# Mutating a nanobody against a Streptomyces secreted protein

The target is a secreted protein/lipoprotein from Streptomyces, possibly a single domain of it: MATAEVLAAYRQYLAEVTKAYARASTEGTDIEKYSSGAALATVQSETKAMNKAGQVTTGKPGSTPEVTAISLDRTVPKATITDCMDVSRWTLVDGATRKEVGLPTERLTRYVDVISVEKWRKQWIVIEEKPQERTC

The starting binder is a nanobody, numbered sequentially rather than by an antibody scheme: QVQLVESGGGLVQAGGSLRLSCAASGSTDNIRIMGWYRQAPGKQREVVATSTSDGSTNYADSVKGRFTISRDNDKNTVDLQMNNLKPEDTADYYCRALGVESPILKYEYWGQGTQVTVSS

The two are predicted to dock like this:
């Protein structure tokens, strides 16, 4: 039940991130409903940089999330999600021409992220996203 | 682009110490994780220790208490102090950096490696 709510909120967060990156802006998204802290700050900073570069994304990430820790006996409930991200179909294009931006061979297309989530009032929100040293 | 250059490998007797150093150059602003990996002959490459730019560290169980990773974000270096070395620590040691520009743009870089041989 709580695990399902955590995963549902994370999926909404990813959907809002995907929208924000597709337009290089968080305006008109619900990203602030599903995130705060370092996670929100990162999306805001990255979309601003993409906007300045005239670039947007196309496609969307693959995601295989699992709740790997949950602590409900706290004033602020917390959970940890471990996700195997697949970004092979989530690419960068020039906003004007829609031509793909060449991406270097060093790019990782599958990687593990660890996501910190907290329940504020009645809503699970993403607080922080930490890349991991291992791949998947 | 990021280039990684390792130094400090060599031959040492069991119980001895070595310090490995890795320097990153090039487009280093987005390096989030630096670490050391090793590969013994006939085995898969394994993580030894990692250091995240926020100061977090992680160690393989086999090296806890003997190895210490330290990172200098200003110099973009990561060092591995290896104490109480055992013959089982014999391997090629590789520096790795994970660069993160965005969720869509993550990169890994590897050094060429440095050999550590621990004689019994």
């Amino acid at each position: 039940m709580a695990t399902a709510e955590v995963l549902a909120a994370y999926r909404q967060y990813l959907a809002e991130v995907t929208k924000a990156y597709a337009r290089a802006s968080t305006e008109g998204t619900d990203i602030e409903k599903y995130s705060s802290g370092a996670a929100l700050a990162t999306v805001q900073s990255e979309t601003k940089a993409m906007n300045k570069a005239g670039q947007v994304t196309t496609g969307k990430p693959g995601s295989t999330p699992e709740v790997t820790a949950i602590s409900l006996d706290r004033t602020v409930p917390k959970a940890t999600i471990t996700d195997c991200m697949d970004v092979s179909r989530w690419t960068l294009v020039d906003g004007a021409t829609r031509k793909e931006v060449g991406l270097p061979t060093e790019r990782l297309t599958r990687y593990v992220d660890v996501i910190s989530v907290e329940k504020w009032r009645k809503q699970w929100i993403v607080i922080e996203e930490k890349p991991q040293e291992r791949t998947c | 682009q990021v280039q990684l250059v390792e130094s400090g490998g060599g031959l040492v007797q069991a119980g001895g110490s070595l310090r490995l150093s890795c320097a990153a150059s090039g487009s280093t602003d987005n390096i989030r994780i630096m670490g050391w990996y090793r590969q013994a002959p006939g085995k898969q490459r394994e993580v030894v220790a990692t250091s995240t730019s926020d100061g977090s560290t992680n160690y393989a169980d086999s090296v806890k208490g003997r190895f210490t990773i330290s990172r200098d974000n200003d110099k973009n270096t990561v060092d591995l102090q290896m104490n109480n070395l055992k013959p089982e620590d014999t391997a090629d040691y590789y520096c790795r950096a994970l660069g993160v520009e965005s969720p869509i743009l993550k990169y890994e870089y590897w050094g060429q490696g440095t050999q550590v041989t621990v004689s019994s």

All structures and binding changes here are computed predictions, not measurements.

Candidate 1. Applied to the starting binder, our first baseline, arginine in place of Ile104 and glutamine in place of Lys106 are predicted to harm binding. Both sit in CDR3, the third binding loop. Ile104 rests against the target's Thr57, Trp90 and Thr91, while Lys106 forms a salt bridge with target Asp113. The mutant cannot be placed reliably, but adding charge at a nonpolar contact or removing a charge pair could each be costly.

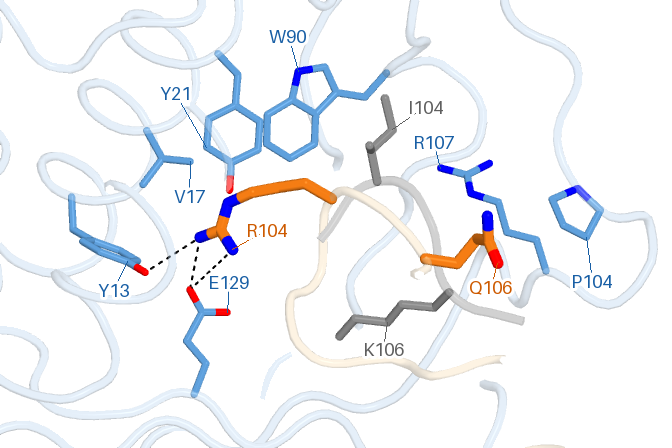
Arginine in place of Ile104 and glutamine in place of Lys106, with old side chains gray, new ones orange and target residues, including Tyr21, Trp90 and Glu129, blue. Here and below, any dashes link polar atoms that lie close in one sampled model; a bond that most other predictions lack is treated as absent in the text.

Candidate 2. Carrying leucine in place of Ile104 and isoleucine in place of Glu108, the binder forms a weaker predicted interaction than the baseline. Glu108, also in CDR3, pairs its backbone with target Glu106 and lies against target Leu108. The new contacts are uncertain, and either mutation could be responsible.

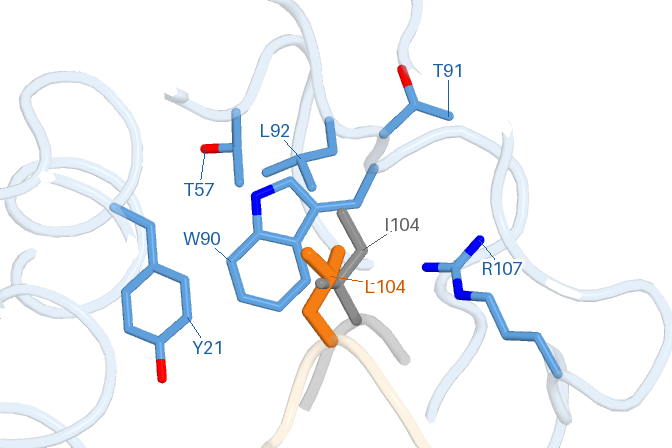
Leucine in place of Ile104, near target Thr57, Trp90 and Thr91.

Candidate 3. The thing to know about methionine in place of Ile33 and tyrosine in place of Ile104 is that together they weaken the modelled interaction. Ile33, in CDR1, originally touches target Gln132. No dependable arrangement emerges, though a longer chain and a bulky ring may fit poorly where compact isoleucines sit.

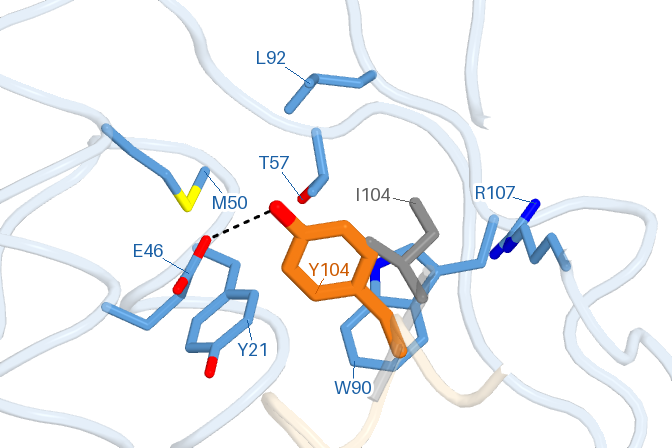
Tyrosine in place of Ile104, near target Tyr21, Thr57 and Trp90.

Candidate 4. If valine in place of Ile104 and histidine in place of Tyr107 are introduced, binding is expected to weaken sharply. The baseline's Tyr107, in CDR3, lies against target Pro104, Glu106 and Arg107. Both replacements are smaller and may give up packing, but the mutant's structure is too uncertain to confirm that.

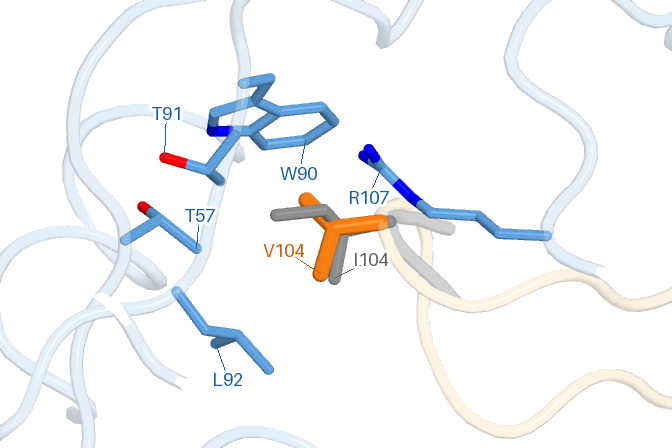
Valine in place of Ile104, near target Thr57, Trp90 and Leu92.

Candidate 5. With glycine in place of Asn30, the binder underperforms the baseline in the prediction. This CDR1 asparagine has no consistent target contact, and the mutant has no trustworthy placement, so contacts do not explain the loss. Glycine may make the loop too flexible.

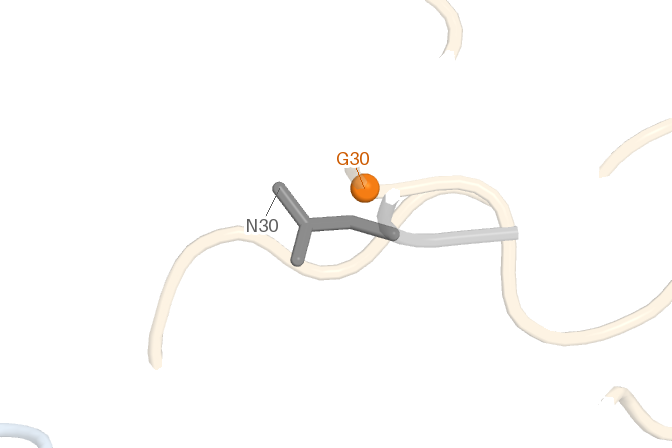
Glycine in place of Asn30, with no target residue close enough to draw.

Candidate 6. Tyrosine in place of Arg32 and glutamine in place of Glu101 are predicted to benefit binding. In CDR1, Arg32 has no steady partner, whereas the tyrosine meets target Pro131, and aromatic rings often pack well on proline. In CDR3, residue 101 only grazes target Glu46 before and after, but a neutral amide may ease repulsion between two acids. Binder Lys106 also trades its salt bridge with target Asp113 for a hydrogen bond to target Tyr111. Neither mutation can take sole credit, and both enter the baseline.

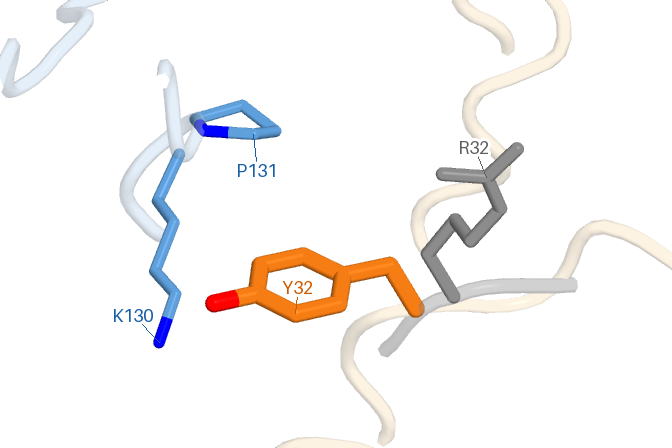
Tyrosine in place of Arg32, near target Lys130 and Pro131.

Candidate 7. Carrying asparagine in place of Tyr32, the binder has a weaker computed interaction than the new baseline. The short, polar side chain only brushes target Pro131. The effect seems to spread to CDR3, where Lys106 loses its hydrogen bond to target Tyr111 and its contact with Pro131, and binder Tyr107 loses contact with target Arg107.

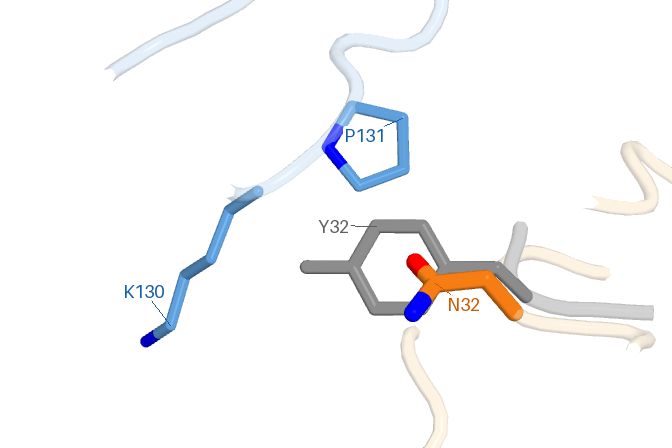
Asparagine in place of Tyr32, near target Lys130 and Pro131.

Candidate 8. The point about phenylalanine in place of Leu98 is that it weakens the predicted interaction. This CDR3 leucine sits against target Pro131. Phenylalanine is also hydrophobic, so its larger, flatter shape may be the problem, although the model cannot settle on a structure.

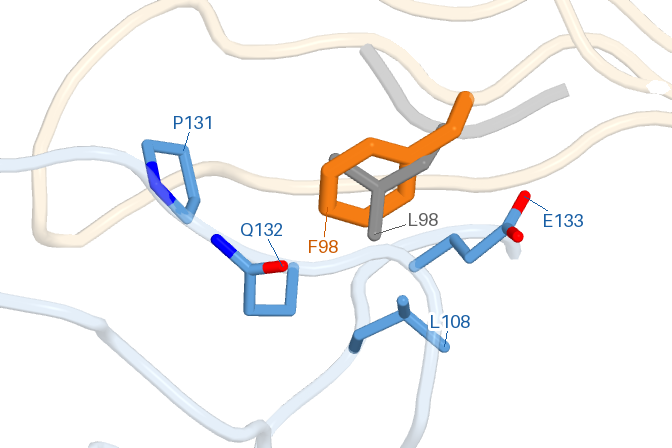
Phenylalanine in place of Leu98, near target Leu108, Pro131 and Glu133.

Candidate 9. If threonine goes in place of Ile33, predicted binding falls steeply. In the baseline, this CDR1 isoleucine contacts target Gln132 and Glu133. The mutant's contacts cannot be read reliably, but threonine is shorter and more polar. The position may need a hydrocarbon surface to cover the nonpolar parts of those polar neighbors.

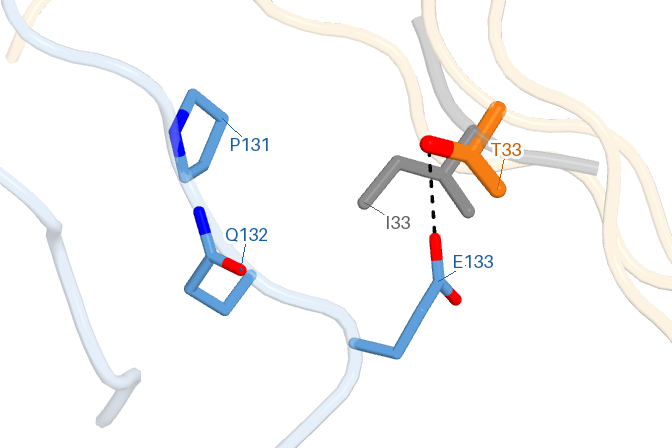
Threonine in place of Ile33, near target Pro131, Gln132 and Glu133.

Candidate 10. Assessed with methionine in place of Tyr32, the binder is predicted to underperform the baseline. Methionine still lies against target Pro131, as tyrosine does, so the contacts offer no clear reason for the drop.

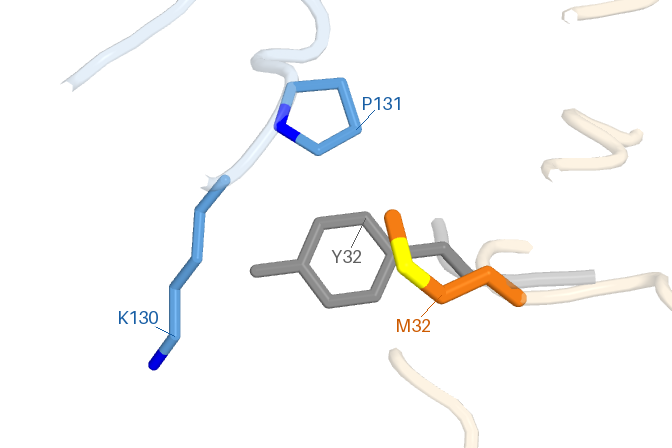
Methionine in place of Tyr32, near target Lys130 and Pro131.

Candidate 11. Applied together, tyrosine in place of Gln101 and histidine in place of Ser102 are predicted to be highly detrimental to binding. These CDR3 neighbors both face target Glu46, with Ser102 against it and Gln101 just within reach. Two rings may crowd the spot, though the model gives no reliable picture of the complex.

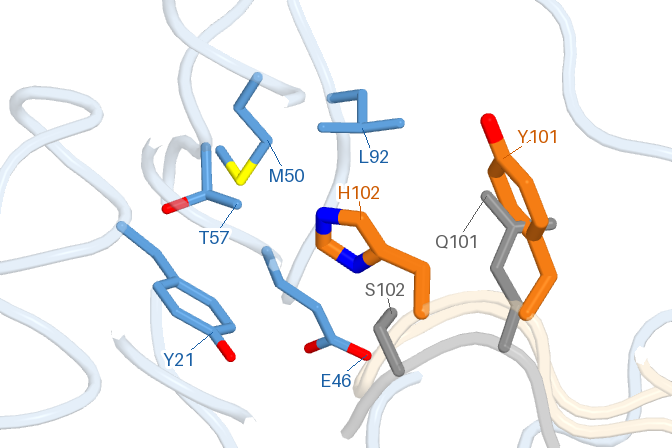
Histidine in place of Ser102 and tyrosine in place of Gln101, near target Tyr21, Glu46 and Met50.

Candidate 12. Carrying arginine in place of Gly99, the binder forms a stronger modelled interaction than the baseline. Neither residue at this CDR3 position makes a lasting target contact, and binder Pro103 even loses its contact with target Trp90, so the contacts leave the gain unexplained. Replacing glycine might steady the loop, or the charge might complement acidic target residues from a distance. Arg99 joins the baseline.

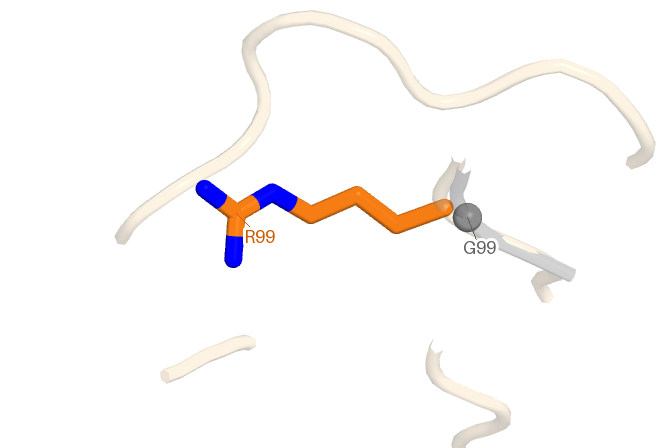
Arginine in place of Gly99, with no target residue close enough to draw.

Candidate 13. The thing to know about lysine in place of Arg96 is that it weakens the computed interaction. At the base of CDR3, arginine only skims target Leu108 and Glu133. Lysine keeps the charge and hydrogen-bonds to the Glu133 backbone, but binder Asn58, in CDR2, loses its own bond to that residue. A new hydrogen bond need not be a net gain.

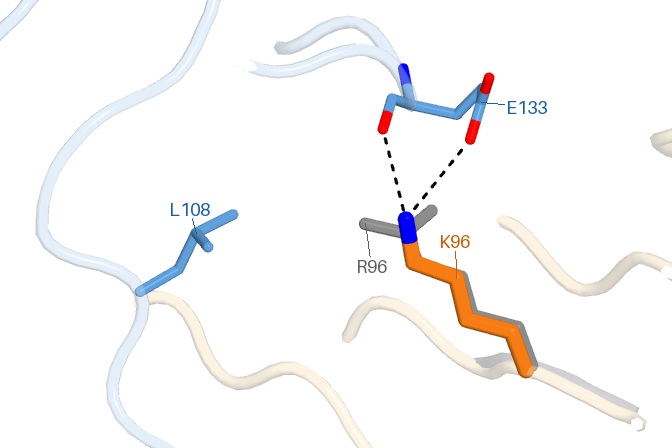
Lysine in place of Arg96, near target Leu108 and Glu133.

Candidate 14. If histidine in place of Ser102 is introduced alone, binding is expected to weaken greatly. Histidine is therefore damaging even without a tyrosine at 101. Its placement is uncertain, but the small serine's contact with target Glu46 may leave little room for a ring.

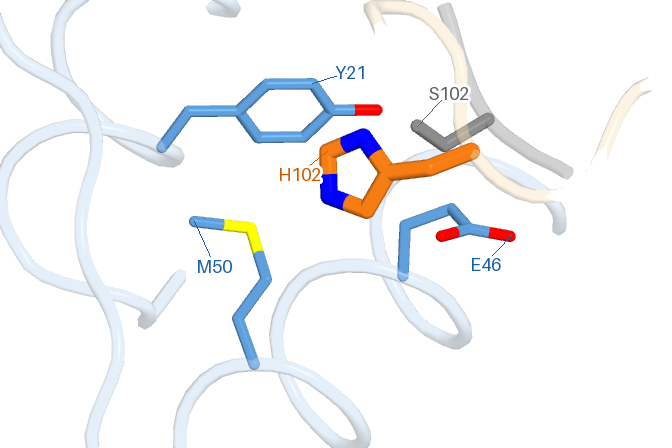
Histidine in place of Ser102, near target Tyr21, Glu46 and Met50.

Candidate 15. With tyrosine in place of Ser102, the binder falls far below the baseline in predicted binding. Tyrosine has a hydroxyl like serine, but holds it at the far end of a large ring. No convincing complex emerges, which is consistent with limited space beside target Glu46.

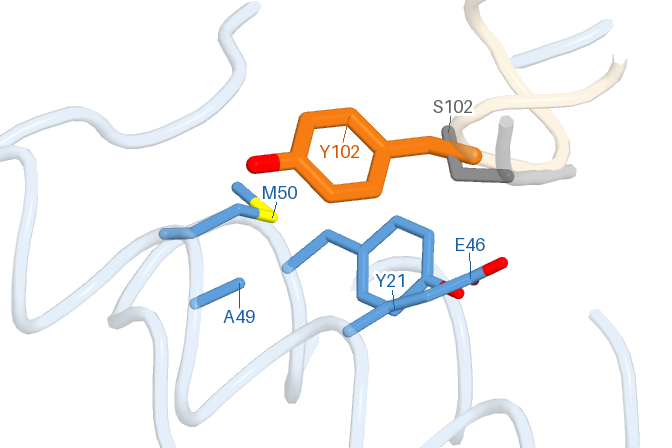
Tyrosine in place of Ser102, near target Tyr21, Glu46, Ala49 and Met50.

Candidate 16. Methionine in place of Pro103 is predicted to be beneficial for binding. The CDR3 proline touches target Tyr21 and Thr42. Methionine instead reaches target Leu14, Met85, Trp90 and Glu129, keeping the backbone hydrogen bond to target Tyr111. Its long, flexible side chain probably suits this largely hydrophobic patch. Binder Gln101 also gains packing and a hydrogen bond with target Glu46, while binder Asn58 loses its bond to target Glu133. Met103 is carried forward.

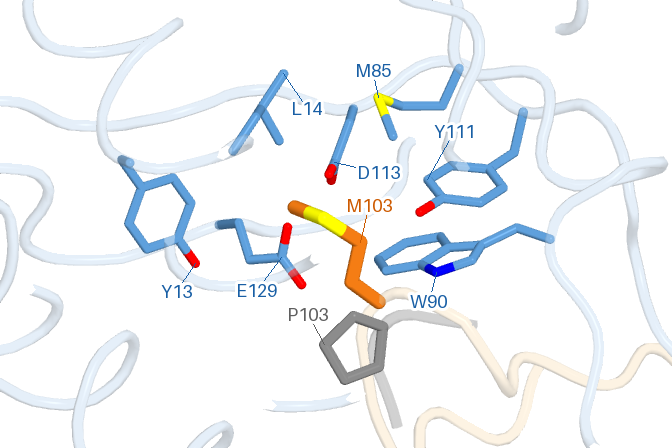
Methionine in place of Pro103, near target Leu14, Met85, Trp90, Tyr111 and Glu129.

Candidate 17. Carrying lysine in place of Ser102, the binder forms a much weaker predicted interaction than the baseline. Lysine keeps the contact with target Glu46 and reaches target Met50, but forms no salt bridge. Binder Arg96 and Met103 pick up contacts, while binder Tyr32 and Leu98 lose their packing on target Lys130 and Pro131, respectively, and binder Gln101 loses its hydrogen bond to Glu46. Making room for the long side chain seems to disturb the wider interface.

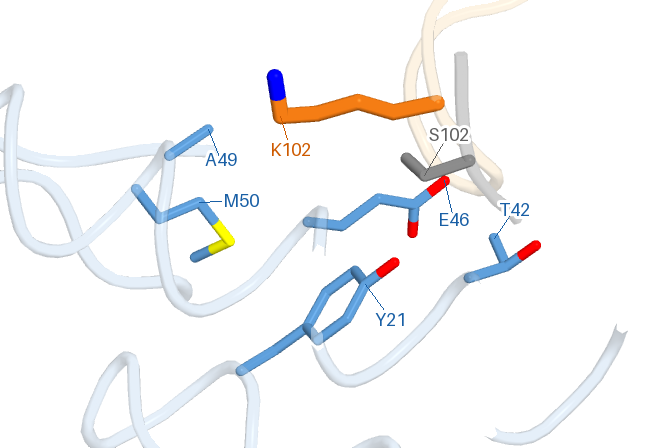
Lysine in place of Ser102, near target Tyr21, Glu46 and Met50.

Candidate 18. The point about glycine in place of Tyr32 is that it leaves the predicted interaction about the same. Tyrosine's contacts with target Lys130 and Pro131 vanish, so the ring appears dispensable in this baseline. Contacts do not explain why glycine is tolerated when asparagine and methionine fare worse in an earlier one. The baseline keeps Tyr32.

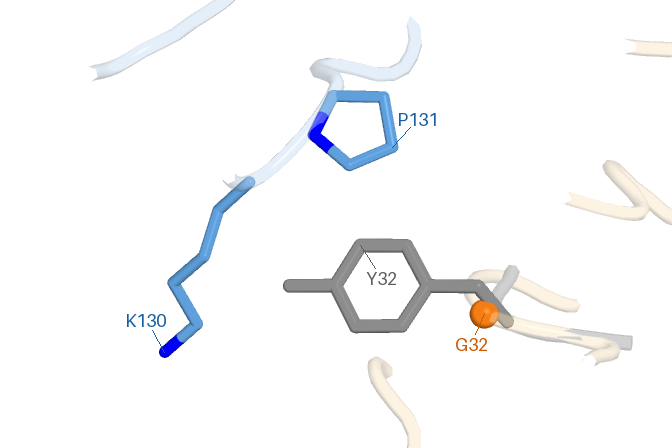
Glycine in place of Tyr32, near target Lys130 and Pro131.

The best design overall is candidate 16: QVQLVESGGGLVQAGGSLRLSCAASGSTDNIYIMGWYRQAPGKQREVVATSTSDGSTNYADSVKGRFTISRDNDKNTVDLQMNNLKPEDTADYYCRALRVQSMILKYEYWGQGTQVTVSS

It carries tyrosine in place of Arg32, arginine in place of Gly99, glutamine in place of Glu101 and methionine in place of Pro103. Its interface is modelled with confidence, and it is predicted to bind far better than the starting nanobody.

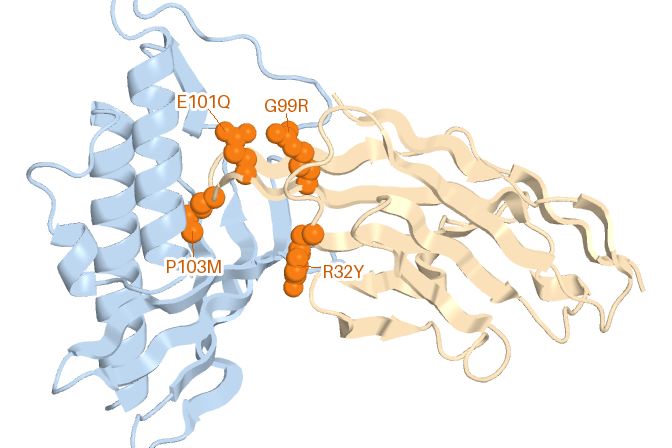
The final complex, with the target pale blue, the binder pale orange and side chains that differ from the start as orange spheres.

For this target, the predictions favor an interface carried mainly by CDR3. The binder's Met103, Ile104 and Leu105 cover a largely hydrophobic target surface that includes Leu14, Tyr21, Met85, Trp90 and Leu92. A flexible nonpolar side chain suits 103. Isoleucine is the safest choice at 104, although every alternative comes paired with a second mutation. Binder Lys106 and Glu108 pair their backbones with target Leu108 and Glu106, respectively, with the Tyr107 ring adding packing. The lysine also forms a salt bridge with target Glu129.

Around that core, the predictions favor aliphatic side chains at binder positions 33 and 98, against the target's Pro131 to Glu133 stretch, and arginine at 96 and 99. Neutral glutamine at 101 looks well suited to target Glu46, though its effect is never isolated, and position 32 follows no simple rule. They disfavor glycine at 30, threonine at 33, lysine at 96 and phenylalanine at 98. Most consistently, they favor keeping binder position 102 as small as serine, since every larger side chain tried there sharply weakens predicted binding.